# Side-chain replacements in a minibinder against PilT

A binder for this site on the twitching motility protein PilT, from Bacillota, must cover two kinds of surface at once. One is a stretch of strand with exposed backbone and polar and charged side chains. The other is a run of nonpolar residues bordered by glutamates. Burying either carries a cost in displaced water that complementary chemistry has to repay.

The target sequence is MNQLAELLTKAFHQNASDIHLTVGSVPIFRIDGRLVPYKSNVIQPEDTKEMARSIVSDKLWERLEQEREIDLSHGIAGVSRFRVNIFYQRNNLSLAIRVIPIAIPSLEELELPEVLKK

The 91-residue starting binder is HSEKEIFEEAKKELKKALKKYLSEEYSDDQIDFLAQEAIKGIFKLGKKGKSAKIMKKFMILFFKNNLDLDEETVEDMFDGVMEVMEELENQ

In silico complex, binder last:
């Protein structure tokens, strides 16, 4: 499991809604509406670059370099899915990540007549 | 064919179909995650003896809720997945 995947998995299990990764600070999780620092080393430029490279295709990387920002959807098997915004801030990459819950239809939903689901 | 082999082939078929509809802004890991969860749900319903009609409804709701894909698109994906599963079950 790579550096980004470990952070996202940890954030998910702490019930974070968002993860902020910016050079010069520790990772910040949003949990129950509060910003909570994750105890680790301070993020360096190579950290955000490596994390971005781990999920961004070469084509999207070219777009990131040209437009200074991209959005993508990412998933971790057995954990959750995420919406990832990657952007330059003072010539360093930052990642703003939102945890997106997976919606799995219940058996109850599946067996209800269509007219009653209203 | 073993259940594991049928699962993996069904997942592969669904991933192929999803790649036709999803932009490059969906990572391969996101597509893999969604395909895995969808096929897992189908197999769980099958183990409970539920009909193909219920399995189709599951897939329609799953992809509508998670990707906002329309029903016709999902029905086509479902039909392709079921065809692969049925073929392998008969071998």
């Amino acid at each position: 499991m790579n550096q980004l995947a470990e952070l996202l998995t940890k954030a998910f299990h702490q019930n974070a809604s968002d993860i902020h990764l910016t050079v010069g600070s520790v990772p910040i999780f949003r949990i129950d509406g509060r910003l909570v620092p994750y105890k680790s080393n301070v993020i360096q430029p190579e950290d955000t670059k490596e994390m971005a490279r781990s999920i961004v295709s070469d084509k999207l990387w070219e777009r990131l370099e040209q437009e200074r920002e991209i959005d993508l959807s990412h998933g971790i098997a057995g954990v959750s899915r995420f919406r990832v915004n990657i952007f330059y801030q003072r010539n360093n990459l930052s990642l703003a990540i939102r945890v997106i819950p997976i919606a799995i239809p219940s058996l109850e939903e599946l067996e209800l007549p269509e007219v009653l689901k209203k | 064919h073993s259940e594991k082999e049928i699962f993996e082939e069904a997942k592969k078929e669904l991933k192929k179909a999803l790649k036709k509809y999803l932009s490059e802004e969906y990572s391969d890991d996101q597509i893999d995650f969604l395909a895995q969860e969808a096929i897992k749900g189908i197999f769980k319903l099958g183990k409970k003896g539920k009909s193909a009609k219920i399995m189709k409804k599951f897939m329609i709701l799953f992809f509508k809720n998670n990707l906002d894909l329309d029903e016709e698109t999902v029905e086509d994906m479902f039909d392709g997945v079921m065809e692969v599963m049925e073929e392998l079950e008969n071998q």

All structures and binding effects described here come from computation, not experiment. Initially, binder residues 24–27 form a loop beside the target strand carrying S73, the second helix crosses target H74 and R81, and the third helix lies along target residues 102–112. Each design is compared with the parent sequence, meaning the best one so far.

## E24S + S27L

Set against the parent sequence, the E24S + S27L variant is predicted to be a far weaker binder. In the parent's loop, E24 forms a salt bridge with target K59, and S27 hydrogen-bonds to target S73 and H74. The replacements remove a charge and exchange a small hydroxyl-bearing side chain for a branched hydrocarbon. No reliable bound structure emerges, so neither can be singled out.

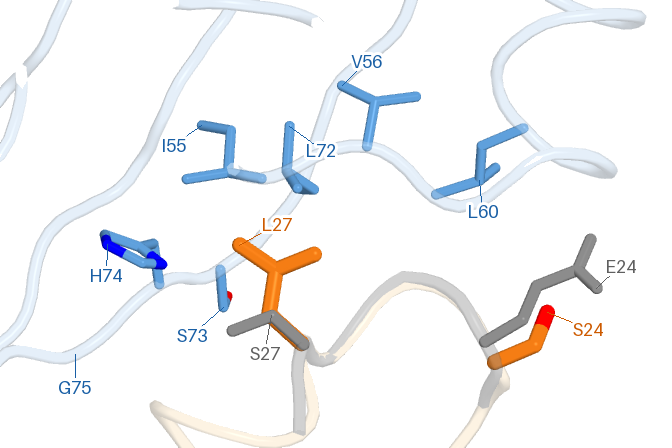
E24S + S27L overlaid on the earlier design's pose near target L60, S73 and H74, with old side chains gray, new ones orange and target residues blue. Throughout, dashed lines are the polar contacts of just the one model drawn; the text counts only contacts that most of the models share.

## Q30D

For the Q30D variant, the predicted strength of binding grows greatly. Q30, in the second helix, lies against target S73, H74 and R81 and hydrogen-bonds to the backbone of G75. Aspartate instead hydrogen-bonds to S73 and forms a salt bridge with R81, which also leaves binder N66 and meets binder L34. Giving this arginine a charged partner probably explains the gain. This design becomes the parent sequence.

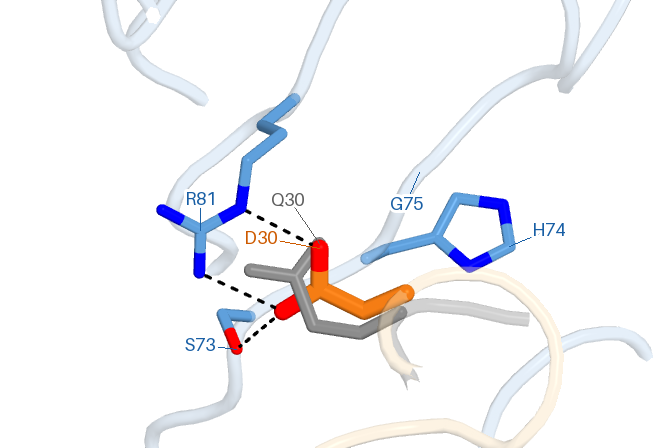
Q30D with target S73, H74, G75 and R81.

## D30F + G80N

The binder next receives D30F + G80N, and the computed outcome is a decline in binding. Phenylalanine still touches target S73, H74 and R81, but can form neither the hydrogen bond nor the salt bridge, and R81 returns to binder N66. Binder position 80 makes no steady target contact with either side chain, so the lost carboxylate is the likelier cause.

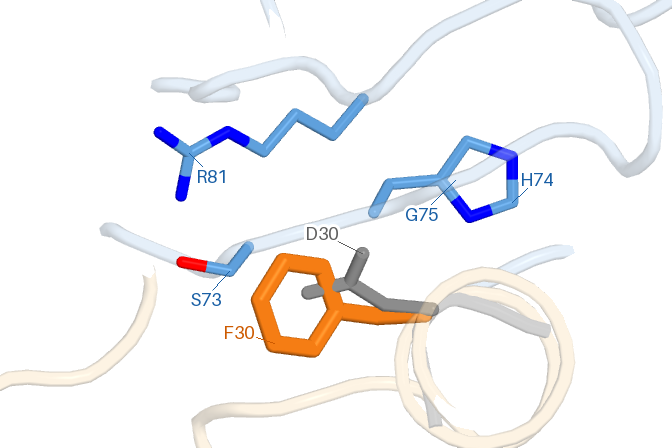
D30F with target S73, H74 and R81.

## S27M + E37Y

With S27M + E37Y, the binder is expected to bind about as tightly. Methionine gives up the serine's side-chain hydrogen bonds but keeps the backbone pairing with target S73 and reaches target V56, L60 and L72. Tyrosine, in the second helix, extends the glutamate's contact with target I102 to I104. New packing may offset lost polar bonds, and the parent is retained.

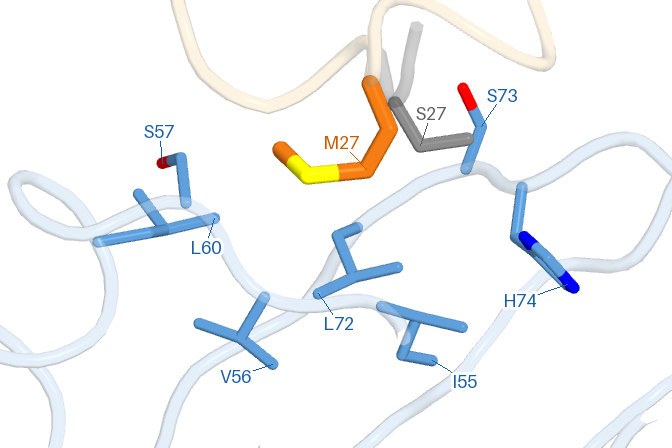
S27M with target V56, L60, L72 and S73.

## F62E

The model estimates that F62E sharply diminishes binding. F62, in the third helix, rests on target I102 and P105, and with glutamate there the complex cannot be modelled with confidence. A carboxylate is costly to remove from water, and these nonpolar side chains would offer it no compensating partner.

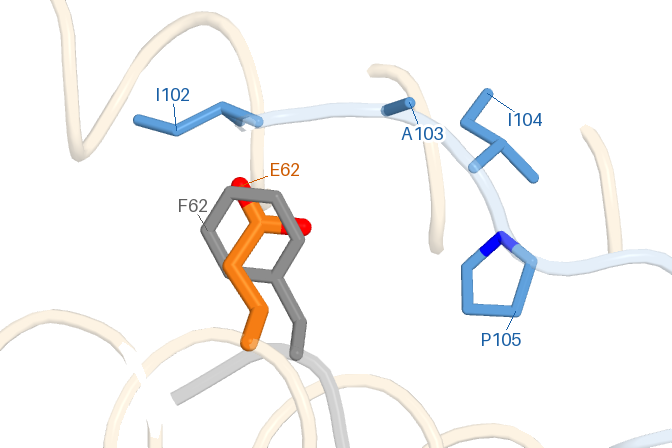
F62E with target I102 and P105.

## F62I + L67W

The F62I + L67W variant is predicted to be a much weaker binder than its parent, and it too lacks a dependable bound structure. Isoleucine keeps position 62 nonpolar but replaces a flat ring with a shorter, branched group. Tryptophan adds bulk where binder L67 only grazes target R81. Either replacement could be responsible.

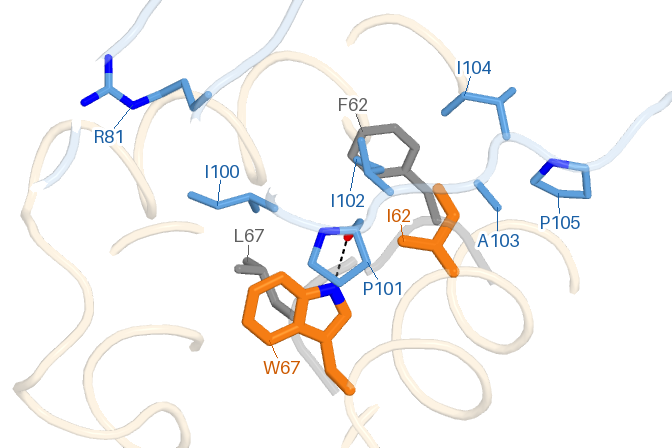
F62I + L67W with target R81, I102 and P105.

## F58M

For the F58M variant, modelled binding strength shrinks markedly. F58, one helical turn from F62, spans target I104, P105 and L110, whereas methionine reaches only L110. The hydrogen bond from binder D30 to target S73 also disappears. Since methionine is itself hydrophobic, the ring's breadth and rigidity appear to matter.

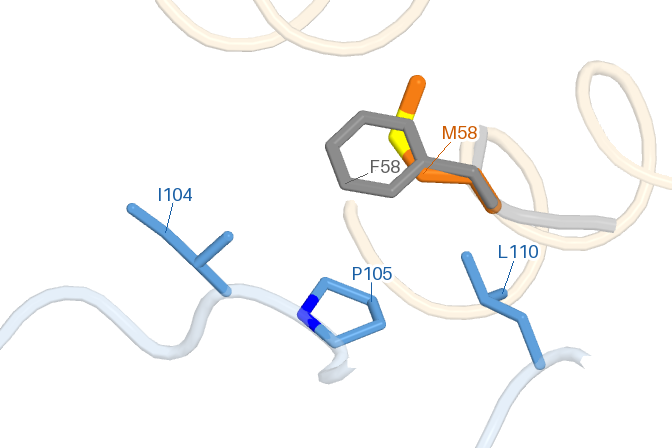
F58M with target I104, P105 and L110.

## E37F + L45A

Introducing E37F + L45A leads to a predicted decline in binding. Phenylalanine touches target I102 and I104, as tyrosine did without evident harm. Alanine, in the same helix, loses the leucine's contact with target L110 and meets L107 instead, while binder K57 loses its hydrogen bond to the backbone of target L112. This suggests that shortening L45 unsettles the packing, although that replacement is not isolated.

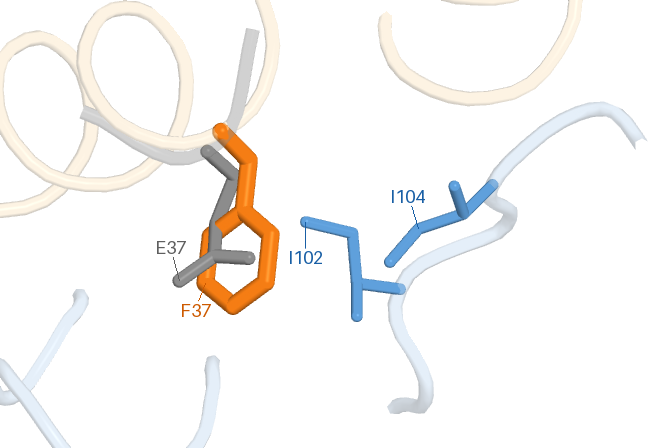
E37F with target I102 and I104.

## S27G

With S27G, the binder is expected to bind about as tightly as its parent. The hydroxyl's hydrogen bonds to target S73 and H74 vanish, while the backbone-to-backbone bond with S73 survives. The serine side chain therefore seems dispensable, but with no gain the replacement is not kept.

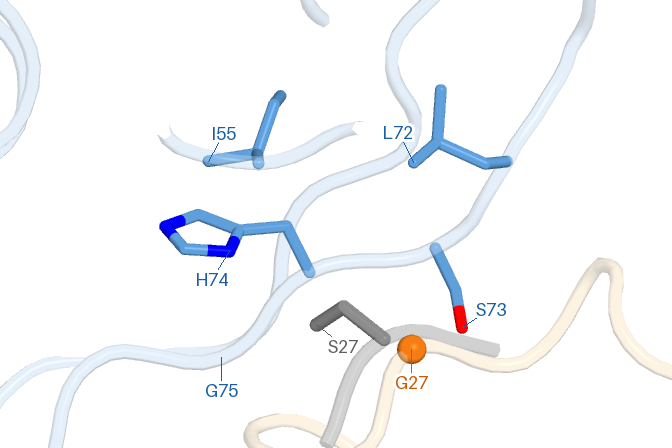
S27G with target L72, S73 and H74.

## S27H + K57H

By the model's estimate, S27H + K57H greatly diminishes binding. H27 keeps the backbone pairing with target S73 and adds a hydrogen bond to target I55. In the third helix, K57 bonds to the backbone of target L110 and L112 and forms a salt bridge with E114. Histidine, shorter and mostly uncharged, preserves only the contacts with L110. Given the earlier tolerance of glycine and methionine at 27, losing the lysine is the more plausible cause.

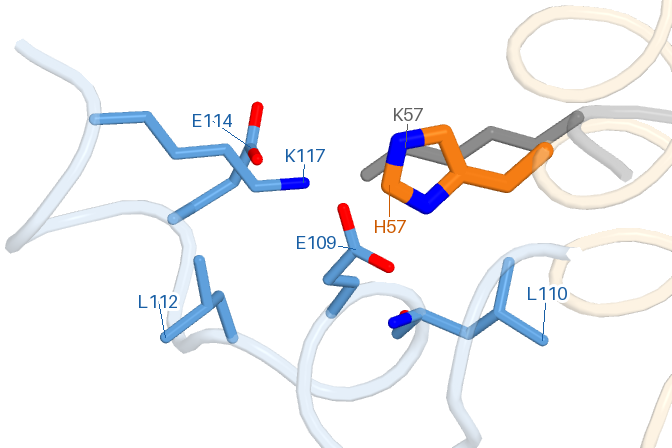
K57H with target L110, L112, E114 and K117.

## E24D

Relative to the parent sequence, the E24D variant is predicted to be an equivalent binder. In this parent, E24 only brushes target S57, K59 and L60, and aspartate does the same. Shortening so loosely engaged a side chain apparently costs little, and the parent stands.

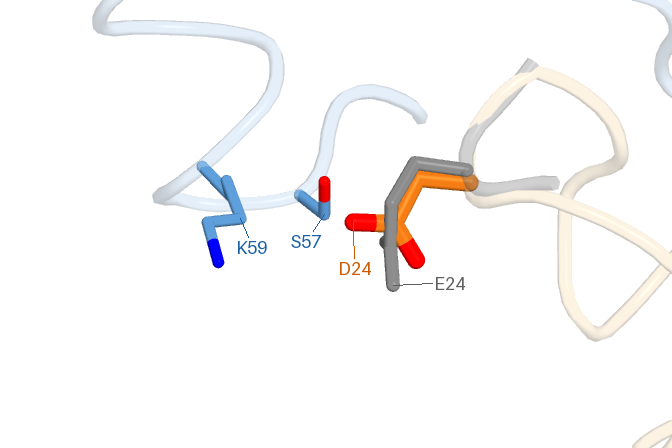
E24D with target S57 and K59.

## L45F + F62L

For the L45F + F62L variant, the computed strength of binding falls steeply. F45 adds target L107 to the existing L110 contact. L62 keeps target P105 but shifts from I102 to I104, and binder E37 also loses I102. Every design lacking F62 has fared badly, which implicates the missing ring, though crowding at 45 cannot be excluded.

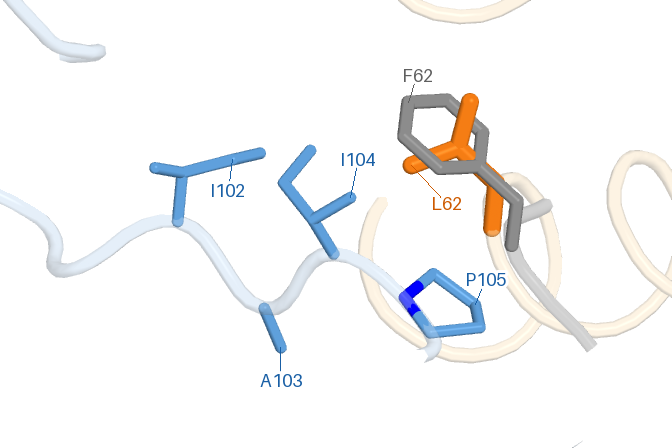
F62L with target I102, I104 and P105.

## L67R

A single replacement, L67R, brings a predicted decline in binding. The leucine scarcely reaches target R81, and arginine makes no steady target contact. Neighbouring binder N66, however, loses its packing and hydrogen bond with target A103. The effect may be indirect, through a disturbed end of the third helix or repulsion from R81.

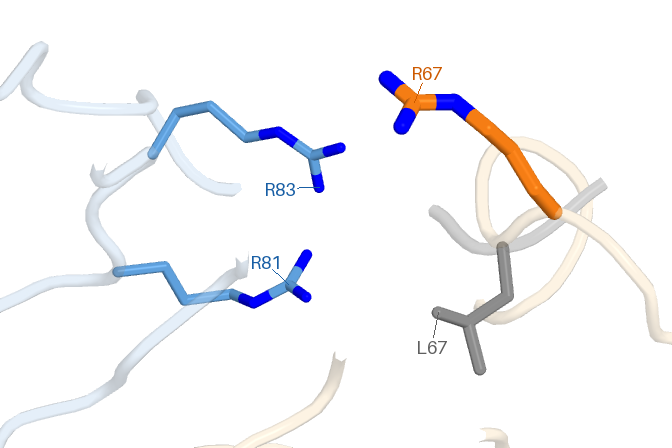
L67R with target R81 and R83.

## E24Y + L67A

With E24Y + L67A, binding is expected to stay about as tight. Tyrosine settles against target K59 and L60, which glutamate hardly reached, while alanine gives up the leucine's marginal contact with target R81. Unless the effects cancel, position 67 accepts a small neutral residue more readily than arginine. Neither replacement is carried forward.

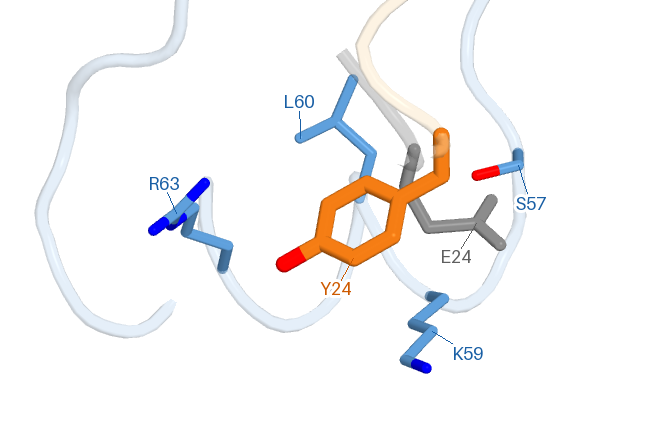
E24Y with target S57, K59, L60 and R63.

## D29G + A52E

The model estimates that D29G + A52E boosts binding. D29, in the second helix, lies against target H74, whereas glycine makes only glancing contact there. Binder position 52 has no steady target contact before or after. Binder S27 gains packing with target H74 and N66 with target I102, although D30 loses its hydrogen bond to S73. The contacts do not clearly explain the gain or assign it to either replacement. Both enter the parent sequence.

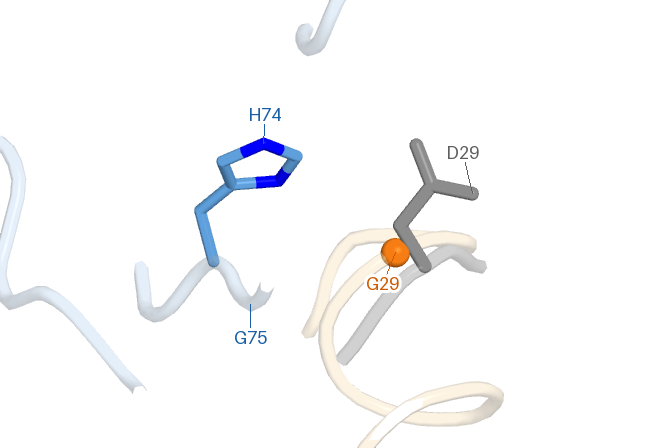
D29G with target H74 and G75.

## G29N + D30A

Set against this new parent, the G29N + D30A variant is predicted to be a far weaker binder. Asparagine restores side-chain contact with target H74. Alanine still touches target S73 and H74 but cannot form the salt bridge with R81. That loss fits the earlier results at position 30, although the added bulk at 29 may contribute.

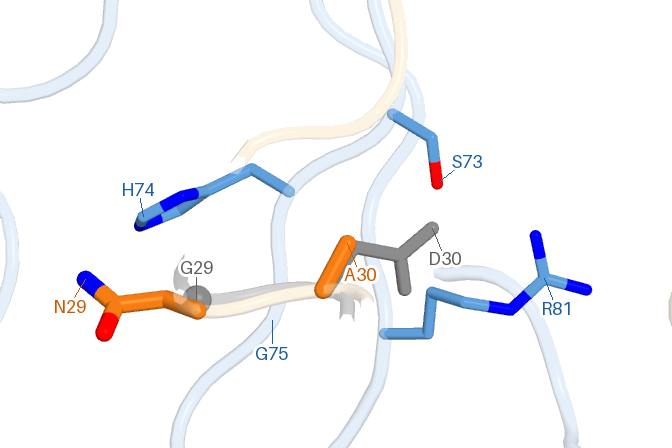
G29N + D30A with target S73, H74, G75 and R81.

## E37V + E86N

For the E37V + E86N variant, predicted binding strength persists at about the same level. Valine sits against target I104, which glutamate only skims in this parent, but binder F58 loses its own contact with I104. Binder position 86 has no steady target contact with either residue. Packing seems merely redistributed, and the parent is retained.

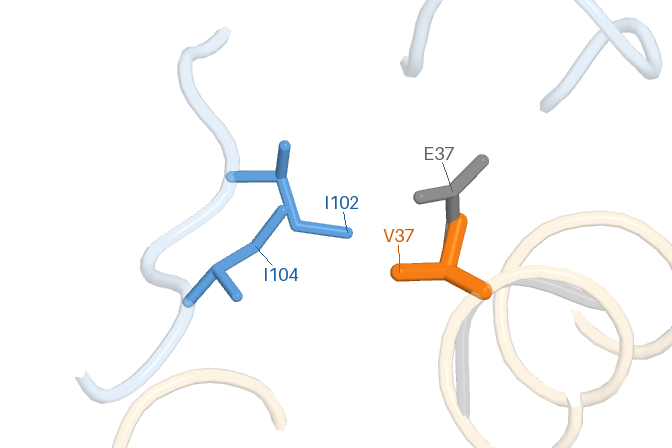
E37V with target I102 and I104.

## The resulting design

The best design carries D29G + Q30D + A52E. It has a confidently modelled interface and is predicted to bind far more strongly than the starting binder.

Its sequence is HSEKEIFEEAKKELKKALKKYLSEEYSDGDIDFLAQEAIKGIFKLGKKGKSEKIMKKFMILFFKNNLDLDEETVEDMFDGVMEVMEELENQ

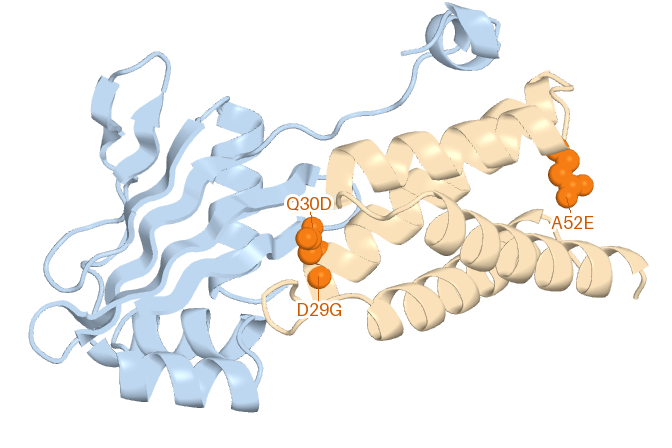
The whole final complex, with the target pale blue, the binder pale orange and side chains that differ from the start as orange spheres.

## What the target asks of a binder

On the polar side, the predictions favor aspartate at binder position 30, paired with target R81. Binder E25 and S27 pair backbone to backbone with target S73, and the side chain at 27 can vary, though the designs with leucine or histidine there, each with a second replacement, fare badly. Glycine at 29 and glutamate at 52 are supported only as a pair.

On the nonpolar side, they favor phenylalanine at 58 and 62, covering target I102, I104, P105 and L110. Less directly, they support leucine at 45 and a long, positively charged lysine at 57 that reaches target E114. Binder F33 also makes broad contact around target I76, R81 and I102, but is never varied.

The replacements to avoid are those that remove the charge at 30, exchange either ring at 58 or 62 for an aliphatic or acidic side chain, or put arginine at 67. Extra nonpolar contact at 24, 27 or 37 brings no predicted gain in these designs.